User: What surface does this minibinder cover on its target, a leucine-responsive regulatory protein from Desulfobacteraceae?
Target: MKKDISTPEIDDFDYALLNLLQKDGRATNVKIANSLNLSETPCWRRLKRLEEHGIIKGYHANLNRYLLGFDILAFVQVFSERHTDDSLYQFEQAVKEIPEILSCHNITGDADYLLQIVTKNLDTYEKLLRKVIRRLPGVTSIKTSISLREIKDSKELPLTNI
Starting binder: DDDRRRRSRRELYQELINDFFDALDALDDLYDDDDDDDGHHHHHKKEAKKLEKKLEELAEKMKALAKGNKDNPQAREIARWFARKLEEYRRRRR

Computed backbone of the complex, before any changes:
Amino acid sequence: MKKDISTPEIDDFDYALLNLLQKDGRATNVKIANSLNLSETPCWRRLKRLEEHGIIKGYHANLNRYLLGFDILAFVQVFSERHTDDSLYQFEQAVKEIPEILSCHNITGDADYLLQIVTKNLDTYEKLLRKVIRRLPGVTSIKTSISLREIKDSKELPLTNI
Amino acid sequence: DDDRRRRSRRELYQELINDFFDALDALDDLYDDDDDDDGHHHHHKKEAKKLEKKLEELAEKMKALAKGNKDNPQAREIARWFARKLEEYRRRRR
């Protein structure tokens, strides 16, 4: 069967499988099949198809940053000079190599980028901001917001089949 | 009114933190210029004093703000960090 790349075929069983895996990435094929009232072979085929299409991008442990000593979670607005494509490219490549930066988005509004950053403490955070991020190519200024209390941090997509 | 006060406090935290980092950056820039300076010490010394006074004011404001928010350990840690950073600069100055 040829698939149209613009219209993936995702049915109710696929959504249920995805919801189960979002909550328990270690769910066995037996557990998934039982939950869906499918035999294991069709369940396995659905799983492989979702992986091959890239709907399932991968599997990762969800780590507790507090127990691992990452006390600082912060969000940094970056204001950049937009004179050359080379400077933007260099900024974006440098960001990819900085492990403390968990995400980087080119955003609408006054700022050009929004970074999500994690560090162990404020001394490390201050050095990262002032000695690394502020000195990245094209950066003219930054504005930081330090998370004072984490109320919700979910990676789950709200999947429904309507 | 309680929502207004809470939003005002969050805005004030952001302002104090960014103002503190800006003052640290300006102070670092000023001392870098002093290394190259041949005759403008009066302006740099006055500006350095102004920036250090601003750090003191920001640390006092952060301390007061964190004291009014006793249930937030991160806010207390930020206030302690402001005080430590200010003491670091004072020790480097005579």

Model: Its first and third helices cover a mixed surface. On the target's helical side, charged D123, E126, R130 and R134 accompany nonpolar L122 and L129. Alongside runs a strand from I142 to I146, leading into a loop bearing L148. All structures and outcomes here come from computation, with nothing measured. Each mutant is compared with the template, the leading design so far.

User: What does N18Q+L24Y+K85S do to the starting binder?

Model: Binder N18 rests against target K143 and hydrogen-bonds to the T144 backbone. Binder L24 hydrogen-bonds through its backbone to target R130, and K85 forms a salt bridge with target E126. The mutant is computed to be strongly unfavorable. No reliable pose emerges, so new contacts cannot be read. A longer amide may miss the strand, tyrosine may crowd the helix, and serine cannot keep the salt bridge, but these effects are not separated.

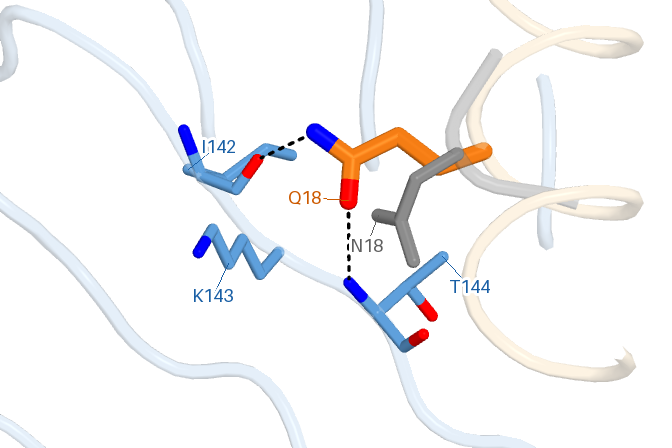
N18Q beside target I142, K143 and T144, with the old side chain gray, the new one orange and target residues blue. In every panel, a dashed line is a polar contact in that particular model; some don't hold up in repeat predictions, and the text doesn't count them.

User: And D28E?

Model: D28, on the binder's first helix, forms a salt bridge with target R130. Lengthening it is computed to be favorable, and this mutant becomes the template. E28 lies against R130 without a salt bridge, while binder W81 gains contact with target D123. Binder D25 loses its bridges to R130 and R134, and L24 its backbone hydrogen bond. Better packing may outweigh those losses, though the contacts do not clearly explain the gain.

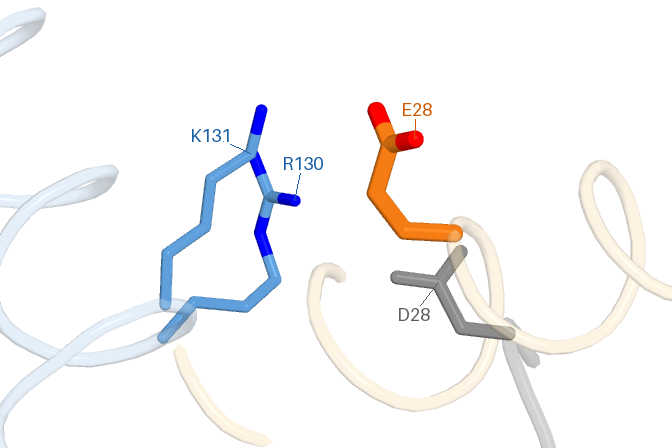
D28E with target R130 and K131.

User: How about Q14M+N18Y+E77I?

Model: Binder Q14 touches target K143 and hydrogen-bonds to S145, N18 holds the T144 backbone, and E77 only grazes target L122. This combination is computed to be highly unfavorable, and the binder finds no dependable placement. Both mutants that replace N18 share this fate, suggesting that its short amide suits the strand's exposed backbone, although neither tests it alone.

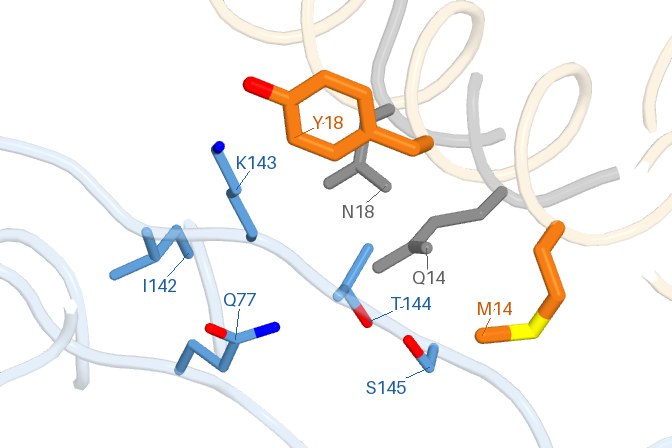
N18Y and Q14M near target Q77 and the I142 to S145 strand.

User: What happens with W81L?

Model: W81, on the binder's third helix, lies across target L122, D123 and E126 and hydrogen-bonds to D123. Leucine here is computed to be very unfavorable. With just this mutation, the pose becomes uncertain. Tryptophan offers a broad ring and an NH donor, so leucine probably falls short in both coverage and hydrogen bonding.

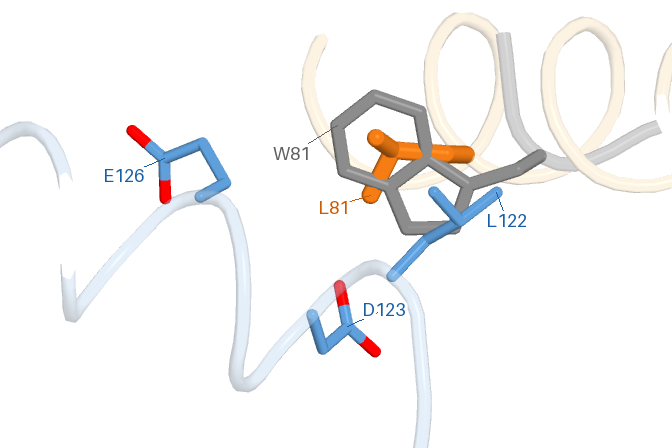
W81L with target L122, D123 and E126.

User: And E77V+I78L, on the same helix?

Model: Binder E77 skims target L122, while I78 sits against both L122 and I146. The pair is computed to be unfavorable. V77 remains peripheral, and L78 keeps L122 but loses I146, despite a new salt bridge from binder R84 to target D123. Leucine's branching may fit this nonpolar patch less well, though valine's low helix propensity could also contribute.

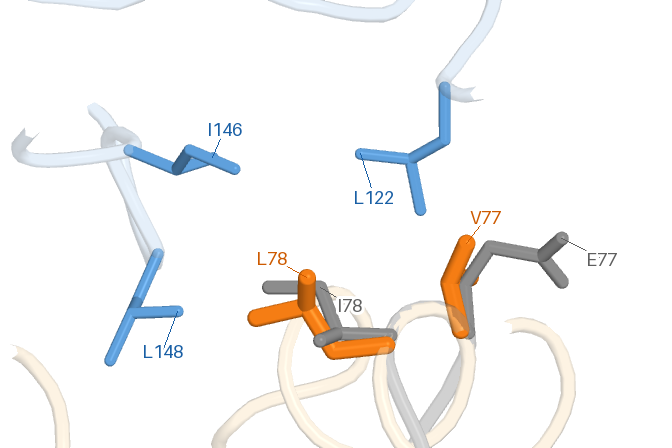
I78L and E77V near target L122, I146 and L148.

User: What about N72I?

Model: N72, in a binder loop, leans on target L148. The swap is computed to be neutral, so the template stays. Isoleucine also meets L148, while binder Q74 loses its hydrogen bond to the target's D71 backbone. Any benefit from a nonpolar partner for L148 may be offset by that loss.

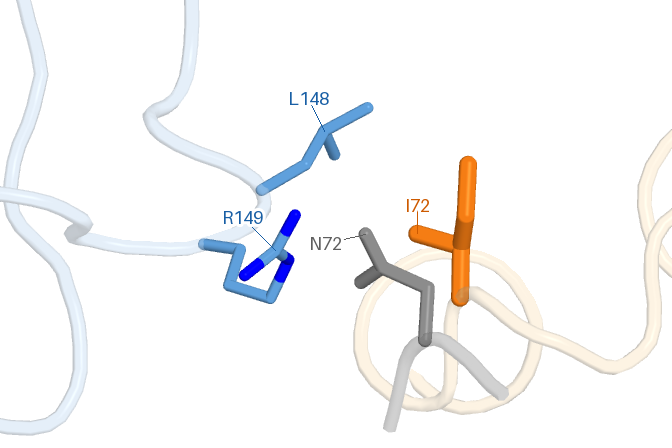
Binder N72I beside target L148 and R149.

User: How does D25A+Q74M fare?

Model: Binder D25 now rests on target R130 and R134 without salt bridges. Q74 touches target L148 and hydrogen-bonds to the D71 backbone. Together the mutations are computed to be favorable, and both enter the template. A25 keeps R130, M74 reaches target I72, I146 and L148, and binder R84 pairs with target D123. Flexible methionine plausibly fills that hydrophobic cluster, while alanine stabilizes the helix and sheds an unpaired charge. Their shares are unknown.

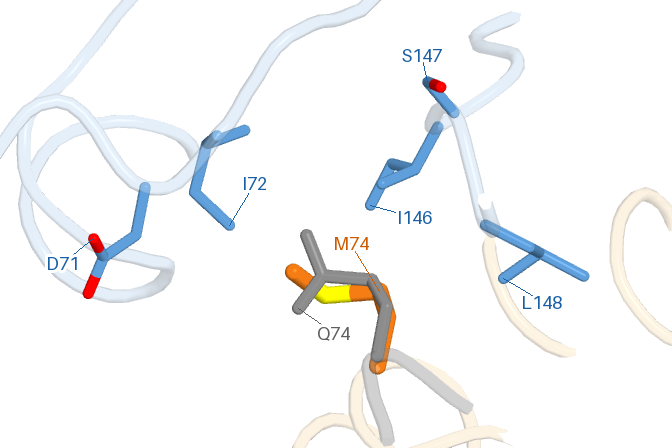
Q74M among target D71, I72, I146, S147 and L148.

User: What comes of F21L+L24I+N72T?

Model: Binder F21 contacts target Y125, E126, L129 and T144, and L24 touches E126. Binder N72 lies against L148, here also hydrogen-bonding to its backbone. This mutant is computed to be favorable, and all its mutations carry forward. L21 and I24 both rest on E126, while T72 hardly reaches L148. Binder Q14 gains a hydrogen bond to the target's T144 backbone, and W81's packing and K85's salt bridge with target D123 disappear. The thinner contacts offer no obvious explanation, though a smaller residue at 21 might let the helix settle against the strand.

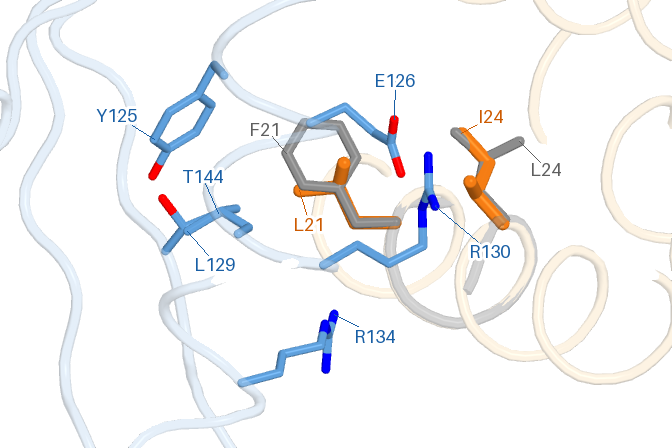
F21L and L24I near target Y125, E126, L129, R130, R134 and T144.

User: And Y13T+L21A?

Model: Binder Y13 covers target L148, and L21 sits on target E126. Shrinking both is computed to be unfavorable. T13 has no lasting contact, and A21 merely brushes target R134. Binder M74 picks up target I146, but E77 approaches the similarly charged target D71. Lost packing at either mutated position is a likely cause.

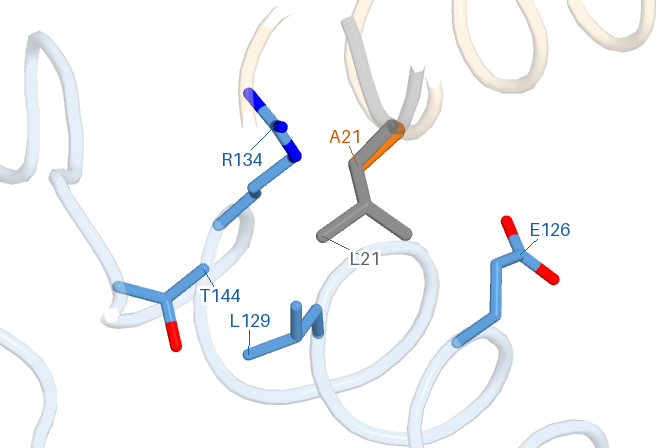
L21A with target E126, L129, R134 and T144.

User: What does D19Q+N69D do?

Model: Neither binder D19, in the first helix, nor N69, in a loop, steadily touches the target. The result is computed to be neutral, leaving the template unchanged. The replacements also stay clear of the target, which probably explains why moving a negative charge matters little.

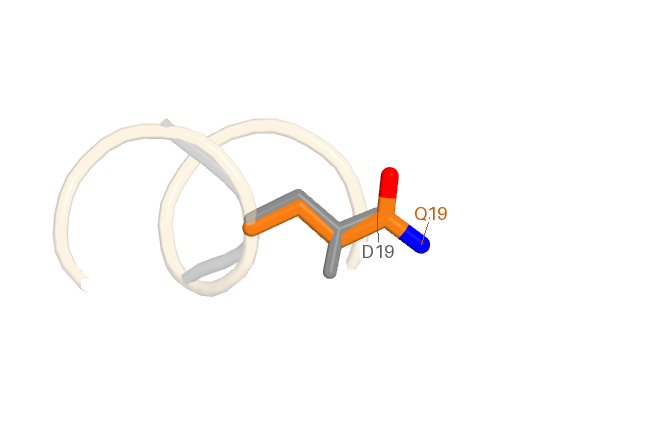
D19Q, with no target residue close enough to draw.

User: How about R10L+L21G?

Model: Binder R10 lightly touches target L148, and L21 contacts target E126. The effect is computed to be unfavorable. L10 remains marginal and G21 only grazes target R134. Binder N18 adds a hydrogen bond to target T144, and E88 moves away from the like charge of D123, but these do not compensate. Glycine removes packing and tends to loosen helices. Taken with the alanine mutant, this suggests position 21 needs some bulk, although both include another mutation.

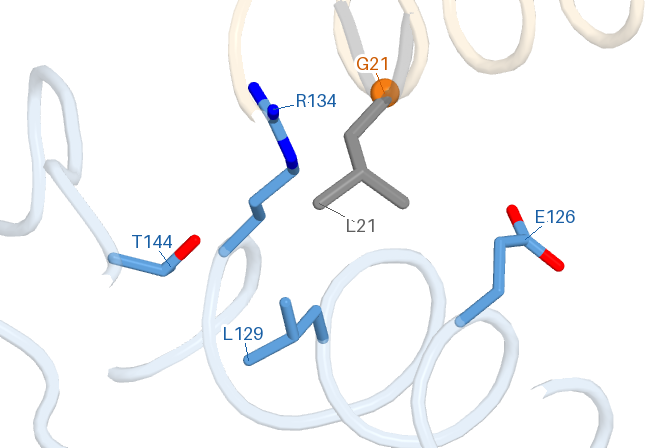
L21G with target E126, L129, R134 and T144.

User: And H40S?

Model: H40 lies in the binder's second helix, with no persistent target contact. Serine is computed to make no real difference and is not adopted. It makes no steady contact either, consistent with a position outside the interface.

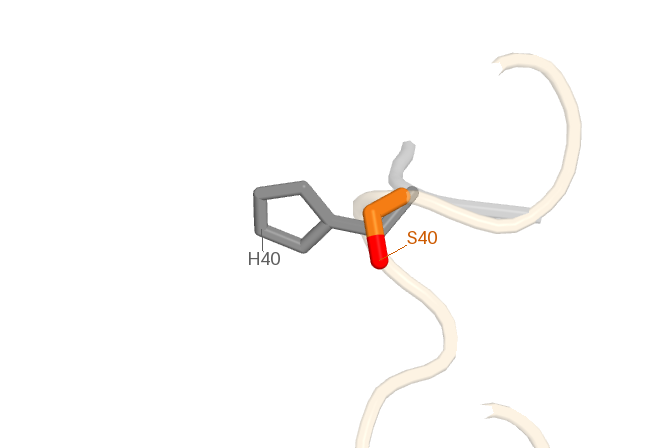
H40S, with no target residue near enough to show.

User: What happens with I24Q+E28F?

Model: Binder I24 lies against target E126, and E28 against target R130. These mutations are computed to be unfavorable. Q24 and F28 keep the same partners, but binder A25 loses R130. Binder K85 regains its bridge to target D123, and E88 draws away from that aspartate. Phenylalanine may suit the arginine less than an acid does, or glutamine may pack less snugly than isoleucine; the contacts leave this open.

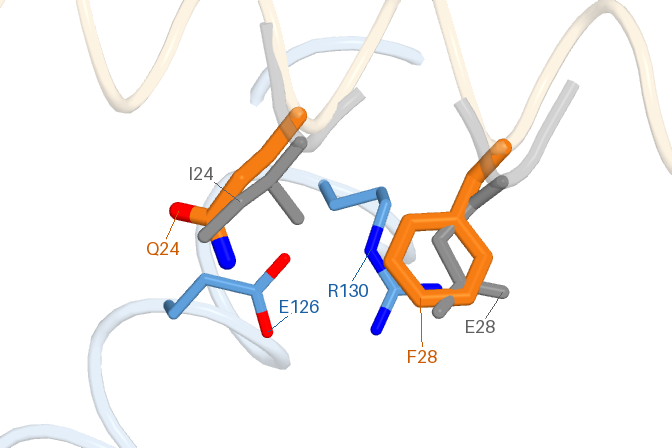
I24Q and E28F against target E126 and R130.

User: What about R6E+R94Q?

Model: These arginines occupy the binder's terminal loops, and neither holds onto the target. Replacing them is computed to be neutral, so the template stands. E6 and Q94 make no stable contacts, suggesting that charge at these ends has little influence.

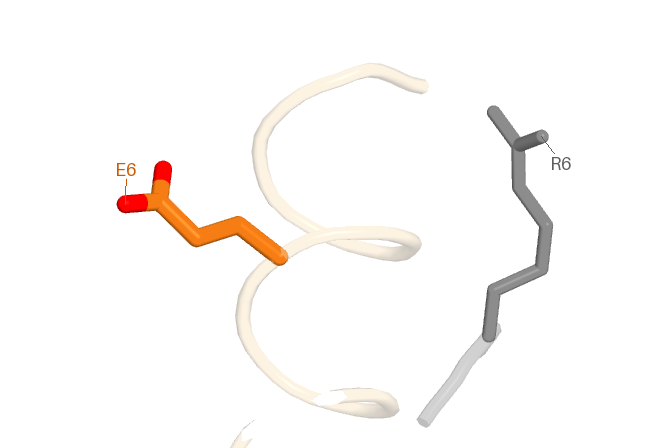
R6E, with the old binder overlaid on the new pose and no target residue close enough to draw.

User: And R4E+Q14V+I78M?

Model: Binder R4 has no steady partner. Q14 touches target K143 and hydrogen-bonds to S145 and the T144 backbone, while I78 meets target L122 and I146. Overall the mutant is computed to be neutral, and it is not kept. E4 stays free, V14 retains K143 without the hydrogen bonds, and M78 keeps both partners. Binder L21 gains target L129 and T144, and M74 gains I146, while I17 loses I146 and A25 loses R130. Q14's hydrogen bonds therefore seem dispensable here, perhaps because the packing readjusts.

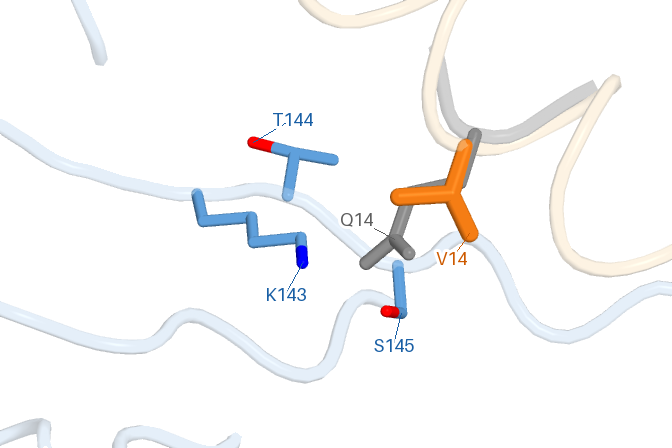
Q14V beside target K143, T144 and S145.

User: Which design comes out best, and what does this target want?

Model: The best is the starting binder with F21L+L24I+D25A+D28E+N72T+Q74M. It is computed to be far more favorable than the start, with a confidently predicted interface.
Final binder: DDDRRRRSRRELYQELINDFLDAIAALEDLYDDDDDDDGHHHHHKKEAKKLEKKLEELAEKMKALAKGNKDTPMAREIARWFARKLEEYRRRRR

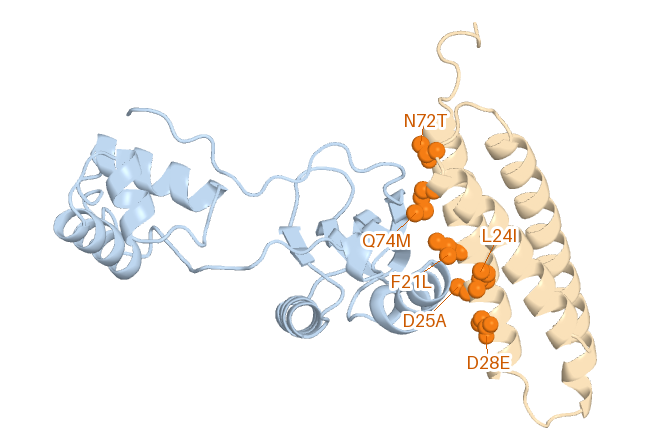
The final complex, target pale blue and binder pale orange, with side chains that differ from the start as orange spheres.

The predictions favor tryptophan at binder position 81, covering target L122 and E126 and hydrogen-bonding to D123. Less directly, they favor asparagine at 18 against the target's T144 backbone. The target's nonpolar I72, L122, I146 and L148 are best met by hydrophobic binder side chains: Y13, I17, M74, and isoleucine or methionine at 78.

Along the target's helical side, the preferred binder set is medium aliphatic residues at 21 and 24 against E126, alanine at 25 beside R130 and R134, and glutamate at 28 against R130. Binder D22 forms a salt bridge with R134, though its value is untested. Positions 14 and 72 tolerate some variation, as do the sampled positions away from the interface.

The predictions argue most clearly against leucine at 81. On evidence from combined mutations, they also discourage larger residues at 18, alanine or glycine at 21, and the pairs E77V+I78L and I24Q+E28F.